# Shaping a minibinder for LOB domain-containing protein 11

The starting design is a 71-residue minibinder that lays two helices against a largely helical site on LOB domain-containing protein 11 from Lamiales.

Target sequence: MEYSEQTTAIATAEPSPSAVSPTSSSSPPSSPPSPPVILSPCAACKILRRRCVEKCVLAPYFPPTEPLKFTIAHRVFGASNIIKLLQDP

Starting binder: GDKTSKKEKILKYIEKVLKKKINEAIREIRKKGKGESAEEIRKKIAKIIIDAIEVYVKLIKAIEKAEKDDD

Structure prediction before any mutation:
């Protein structure tokens, strides 16, 4: 009585032309807490139109939210003097 | 106008005074900081510069406010 499961089911592969529009509603990408990506140039590099690198000596003191601070510092001292003072204290 | 010229002269004088006082303060930091790490001295120099800039920003805003009140 154990030989009754031999059913020949020939599944015809459906050549589904990749019309997969029912992408089952890509659930909204649930990775809102993206890792902190620090690509914002500091105010100094933004004003000087140069690339702000991770070792930028100006970045800790001239955040991009305070552009006026660097505008004034640049006017009073010049960028070269500020950089020199902070690189070689 | 003429108000802009006077404002610029006043601001230039303040800039000169602030720059001179900051350089003096930096000299004192370096003199007293004999034996301190470069990192400690750098933090002190940065603080002096930032503090002076904040004073200058406040002065600019006060001058601009006085001009605005004349309207």

The binder's first helix runs along target Val76, Phe77 and Leu85. Its second stretches from target Pro89, past Tyr61 and Phe62, to Leu68 and Ile72. All structures and outcomes here come from computation, not measurement. Each mutant is built from and compared with the parent, the best binder so far.

## Mutant 1

Problem: Consider Glu15 to Gly, Lys19 to Phe and Ile50 to Tyr, at positions touching target Val76, Phe77 and Phe62, respectively. Does this raise, lower or preserve predicted binding?

Solution: Preserves it, and the parent stays. Tyr50 hydrogen-bonds to the target's Tyr61 backbone and Phe19 reaches target Asn81, but Gly15 makes little contact. Gains and losses may cancel.

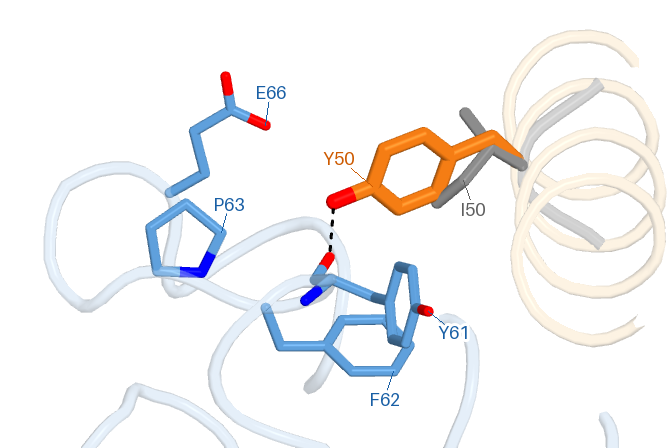
Ile50 to Tyr near target Tyr61 and Phe62, with the old side chain gray, the new orange and the target blue. In every panel, a dashed line is a polar contact in that particular model; the text counts only contacts that most of the models share.

## Mutant 2

Problem: Binder Ile45 rests on target Pro89, while Ile49 grazes target Phe77 and Leu85. Up, down or flat: how do Ile45 to Tyr and Ile49 to Leu move predicted binding?

Solution: Far down. No reliable complex emerges. Tyrosine may be too bulky here, though neither substitution is tested alone.

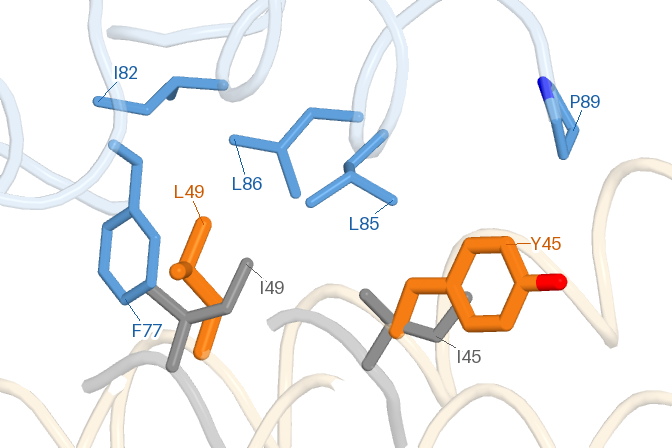
Ile45 to Tyr and Ile49 to Leu, with target Phe77, Leu85 and Pro89.

## Mutant 3

Problem: Binder Lys19 touches target Phe77, and Arg30 hydrogen-bonds to the target's Asp88 backbone. Say we make Lys19 to Phe and Arg30 to Ile. Predicted gain, loss or no real change?

Solution: A large loss, with no dependable pose. Phe19 is tolerated in mutant 1, so suspicion falls on Ile30, whose side chain cannot hydrogen-bond.

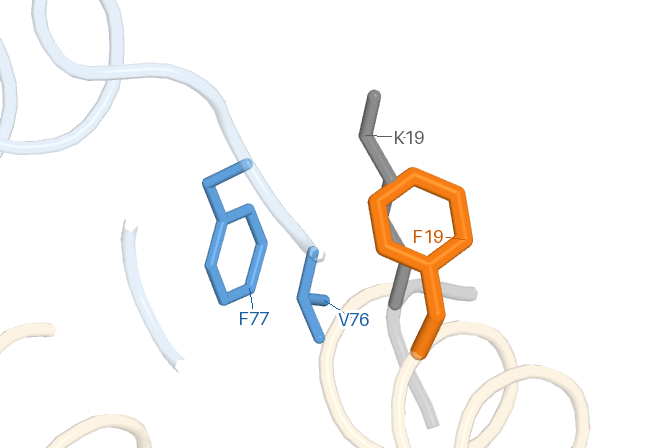
Lys19 to Phe, with target Val76 and Phe77.

## Mutant 4

Problem: Suppose Lys19 to Thr and Ile41 to Trp are introduced where the binder meets target Phe77 and Pro89. What happens to predicted binding?

Solution: It weakens sharply, and the binder's placement becomes uncertain. Tryptophan might crowd target Pro89, but no contacts confirm this.

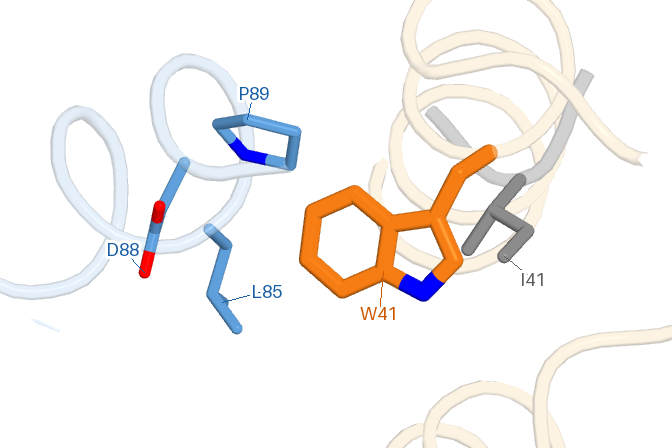
Ile41 to Trp, with target Leu85, Asp88 and Pro89.

## Mutant 5

Problem: Consider Val57 to Arg, which alters a contact with target Leu68, and Asp71 to Gln, at the binder's free end. Does this raise, lower or preserve predicted binding?

Solution: Preserves it, so neither is kept. Arg57 meets target Ile72 and binder Glu15 forms a salt bridge with target Arg75, perhaps offset by Ile50 leaving target Phe62.

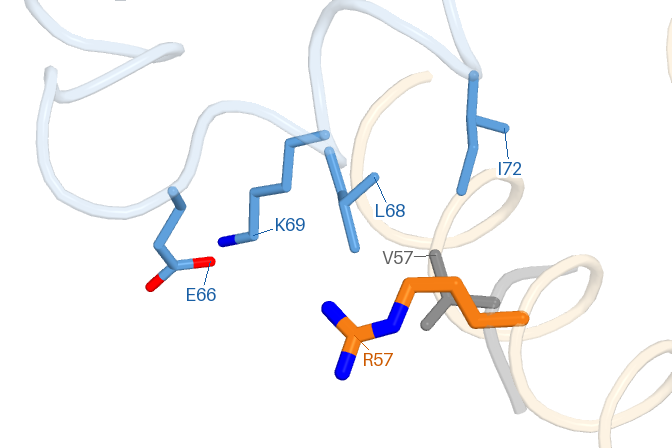
Val57 to Arg, with target Leu68 and Ile72.

## Mutant 6

Problem: Binder Arg30 bonds to the target's Asp88 backbone, and Arg42 lies against target Leu86 and Pro89. Up, down or flat: where do Arg30 to Met and Arg42 to Tyr send predicted binding?

Solution: Steeply down, without a convincing complex. This end of the target may need one or both long, hydrogen-donating arginines.

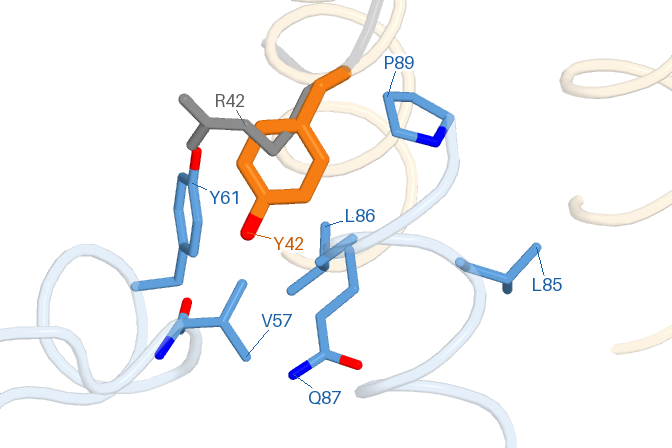
Arg42 to Tyr, with target Tyr61, Leu86 and Pro89.

## Mutant 7

Problem: Binder Asn23 has no steady partner, while Ile53 touches target Lys69, Ile72 and Ala73. Say we make Asn23 to Tyr and Ile53 to Val. Predicted gain, loss or no real change?

Solution: Gain, and this becomes the parent. Val53 keeps the same partners, Tyr23 reaches target Phe77 and Leu85, and binder Glu15 pairs with target Arg75. The ring plausibly helps by covering hydrophobic surface.

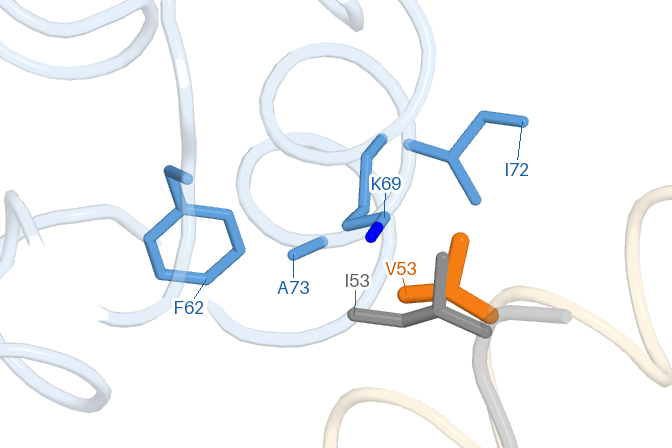
Ile53 to Val, with target Lys69, Ile72 and Ala73.

## Mutant 8

Problem: Binder Ile22 touches target Phe77, and Ile50 now touches target Lys69. Suppose we introduce Ile22 to Leu and Ile50 to Leu. What happens to predicted binding?

Solution: It improves, and both carry forward. Leu22 stays on target Phe77, where binder Ala52 arrives and Tyr23 withdraws. Leu50 meets target Phe62, whose ring may suit leucine's branching better.

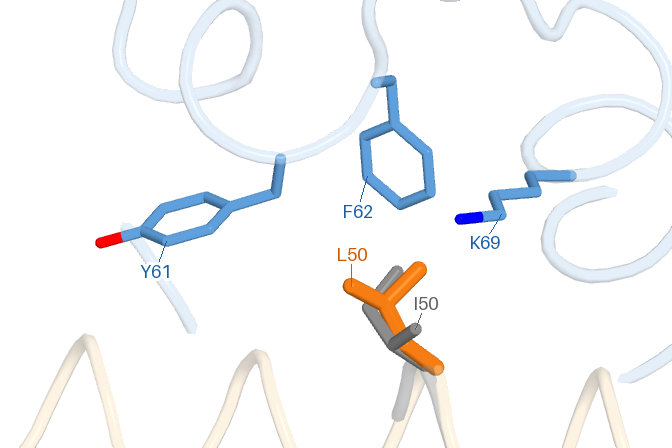
Ile50 to Leu, with target Tyr61, Phe62 and Lys69.

## Mutant 9

Problem: Consider Leu18 to Asn and Arg42 to Tyr. Leu18 skims target Val76 and Phe77; Arg42 touches target Tyr61, Leu86 and Pro89, hydrogen-bonding to the Leu86 backbone. Does this raise, lower or preserve predicted binding?

Solution: Lowers it greatly, leaving no trustworthy pose. Tyr42 recurs from mutant 6, suggesting it cannot stand in for arginine.

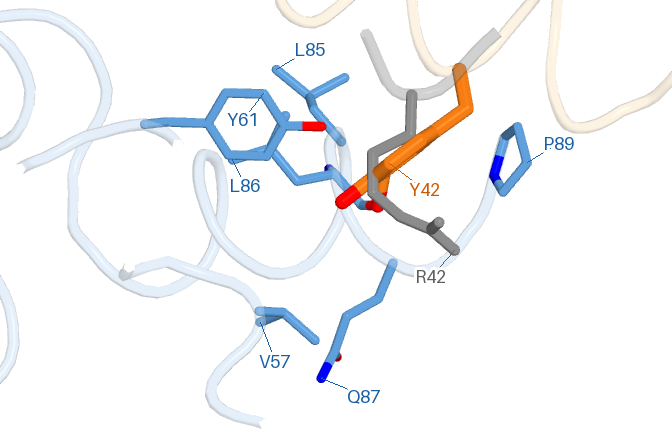
Arg42 to Tyr, with target Tyr61, Leu86 and Pro89.

## Mutant 10

Problem: Binder Arg42 holds the target's Leu86 backbone, and Val53 touches target Ile72 and Ala73. Up, down or flat: how do Arg42 to Glu and Val53 to Leu affect predicted binding?

Solution: Far down, although Glu42 hydrogen-bonds to target Tyr61 and Leu53 adds target Phe62 and Lys69. Losing the backbone bond and some packing on target Val76 and Phe77 probably outweighs these additions.

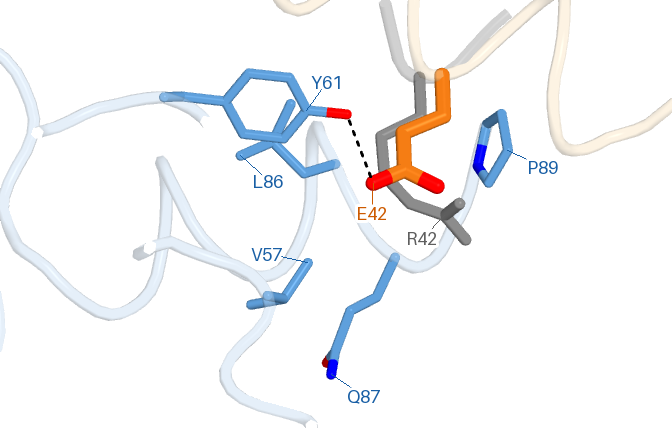
Arg42 to Glu, with target Tyr61 and Leu86.

## Mutant 11

Problem: Say we make Lys19 to Leu, Tyr23 to His and Arg42 to Phe, at positions contacting target Phe77, Leu85 and Leu86, respectively. Predicted gain, loss or no real change?

Solution: A heavy loss, with no settled placement. Phenylalanine cannot make arginine's backbone bond, though the other substitutions may contribute.

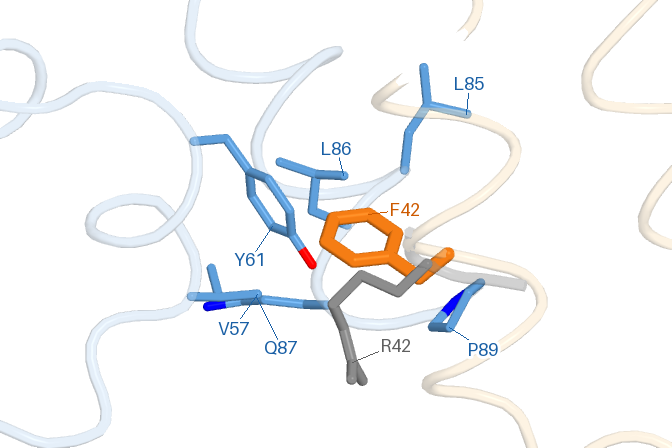
Arg42 to Phe, with target Leu86 and Pro89.

## Mutant 12

Problem: Binder Ile41 rests on target Pro89, and Lys43 brushes target Tyr61. Suppose we introduce Ile41 to Ser and Lys43 to Ile. What happens to predicted binding?

Solution: Little changes, and the parent stays. Both contacts persist, suggesting that position 41 does not need a large hydrophobic side chain.

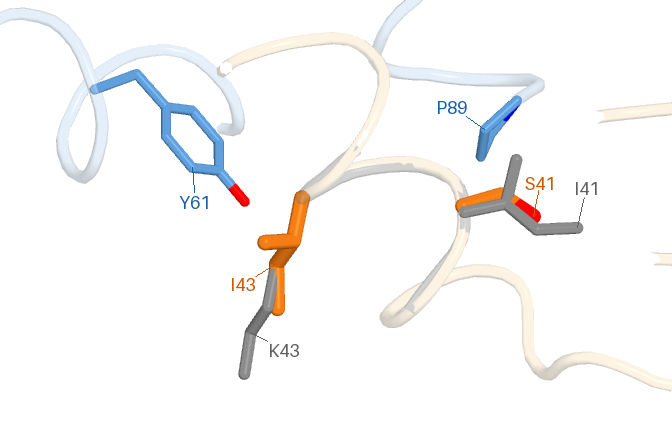
Ile41 to Ser and Lys43 to Ile, with target Tyr61 and Pro89.

## Mutant 13

Problem: Consider Leu22 to Asp, Arg42 to Lys and Leu50 to Val, at positions contacting target Phe77, Leu86 and Phe62, respectively. Does this raise, lower or preserve predicted binding?

Solution: Lowers it. Lys42 keeps the charge but loses the backbone bond, Val50 falls short of target Phe62, and Asp22 puts a negative charge against target Phe77. Each could cost something.

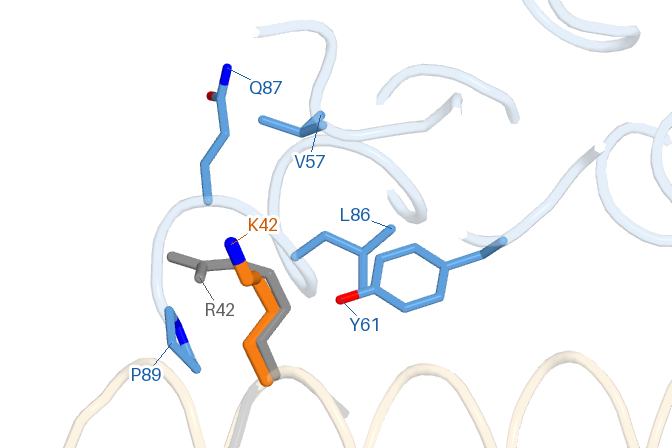
Arg42 to Lys, with target Leu86 and Pro89.

## Mutant 14

Problem: Binder Glu15 and Leu22 touch target Val76 and Phe77, while Val57 now just grazes target Ile72. Up, down or flat: where do Glu15 to Ala, Leu22 to Val and Val57 to Arg send predicted binding?

Solution: Up, giving a new parent. Ala15 and Val22 keep their partners, and Arg57 lies along target Leu68 and Ile72. Binder Ile49 gains target Leu85, and Tyr56 gains target Arg75. Since mutant 5 also has Arg57 without benefit, the surrounding side chains probably matter.

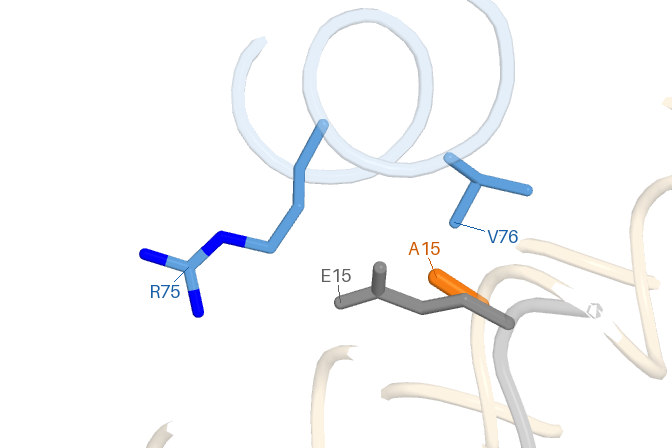
Glu15 to Ala, with target Arg75 and Val76.

## Mutant 15

Problem: Binder Ile26 covers target Leu85, and Val53 meets target Lys69, Ile72 and Ala73. Say we make Ile26 to Ala and Val53 to Ala. Predicted gain, loss or no real change?

Solution: Loss. Ala26 hardly reaches target Leu85, and Ala53 loses target Lys69. New hydrogen bonds elsewhere apparently cannot repay the thinner packing.

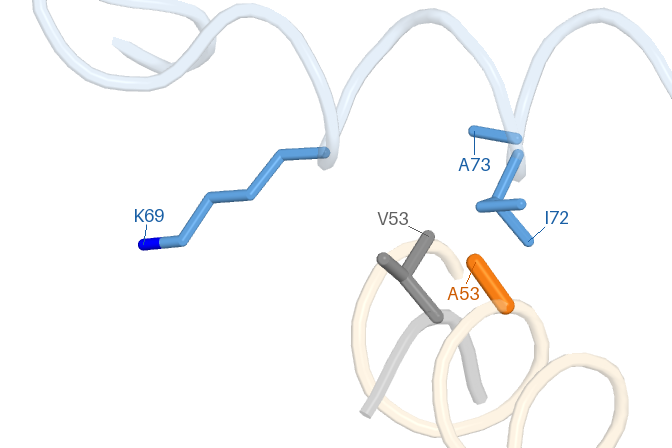
Val53 to Ala, with target Lys69, Ile72 and Ala73.

## Mutant 16

Problem: Binder Ala38 skims target Pro89; Tyr56 covers target Ile72, Arg75 and Val76, hydrogen-bonding to that arginine. Suppose we introduce Ala38 to Gly and Tyr56 to Asn. What happens to predicted binding?

Solution: It weakens. Asn56 retains only target Ile72, probably lacking the ring's reach, and glycine may also loosen the helix.

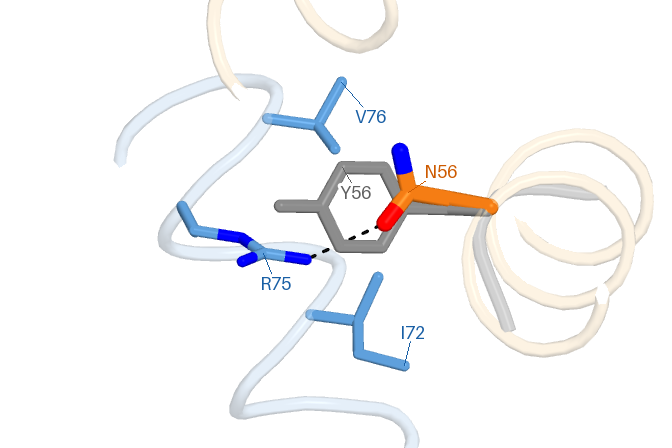
Tyr56 to Asn, with target Ile72, Arg75 and Val76.

## Mutant 17

Problem: Consider Arg30 to Glu and Tyr56 to Phe, replacing residues that hydrogen-bond to target Asp88 and Arg75. Does this raise, lower or preserve predicted binding?

Solution: Lowers it. Phe56 still covers target Ile72 and Val76, but both bonds vanish. New contacts from binder Glu8 and Leu11 to target Arg75 seem not to compensate.

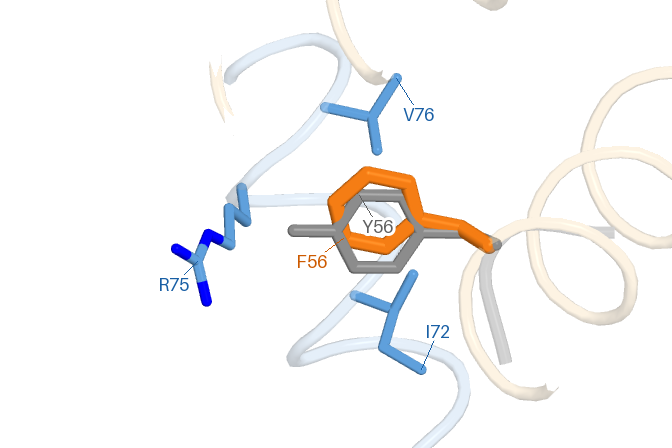
Tyr56 to Phe, with target Ile72, Arg75 and Val76.

## Mutant 18

Problem: Binder Asp2 and Lys3 make no lasting target contact. Up, down or flat: how do Asp2 to Pro and Lys3 to Leu affect predicted binding?

Solution: Up, and both are kept. Neither new residue engages the target, so contacts do not explain the gain.

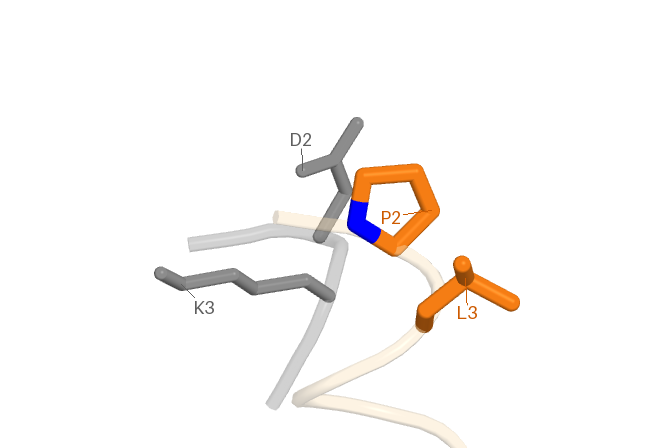
Asp2 to Pro and Lys3 to Leu, with no target residue near enough to draw.

## Mutant 19

Problem: Binder Lys19 lies on target Val76 and Phe77, and Lys43 brushes target Tyr61. Say we make Lys19 to Arg and Lys43 to Arg. Predicted gain, loss or no real change?

Solution: No real change, so the parent stays. Arg43 remains peripheral, while Arg19 adds a hydrogen bond to the target's Val76 backbone, perhaps merely replacing one with water.

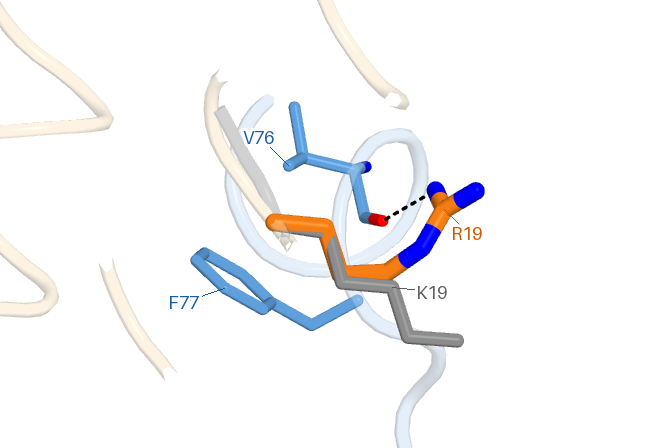
Lys19 to Arg, with target Val76 and Phe77.

## What the target wants

The best design is mutant 18: GPLTSKKEKILKYIAKVLKKKVYEAIREIRKKGKGESAEEIRKKIAKIILDAVEVYRKLIKAIEKAEKDDD

It accumulates the substitutions of mutants 7, 8, 14 and 18. Its interface is confidently modelled, and its predicted binding is far better than the starting design's.

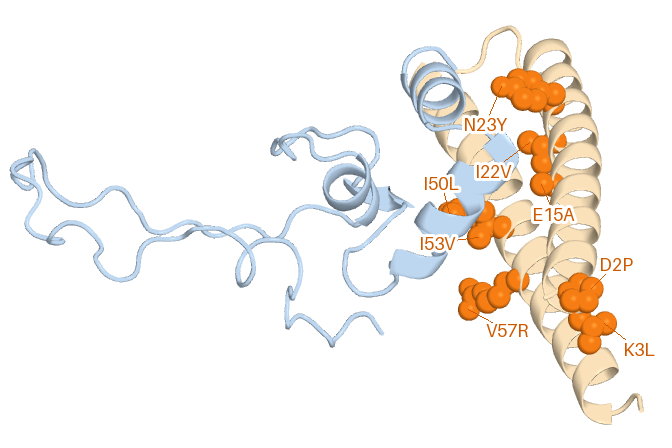
The final complex, with the target pale blue, the binder pale orange and side chains that differ from the start as orange spheres.

Because substitutions always come in groups, individual roles are inferred. The predictions favor a hydrophobic binder face: Ala15 and Val22 against target Val76 and Phe77; Tyr23, Ile26 and Ile49 around target Leu85; Ile45 on target Pro89; Leu50 on target Tyr61 and Phe62; and Val53 and the long Arg57 side chain on target Ile72.

Around that face, they favor hydrogen bonds from binder Arg30 and Arg42 to the target backbone at Asp88 and Leu86, and from binder Tyr56 to target Arg75. Every mutant replacing one of these residues fares worse, even with lysine at 42. The predictions also argue against large aromatics at binder positions 41 and 45, an acid at 22, and trimming both 26 and 53 to alanine.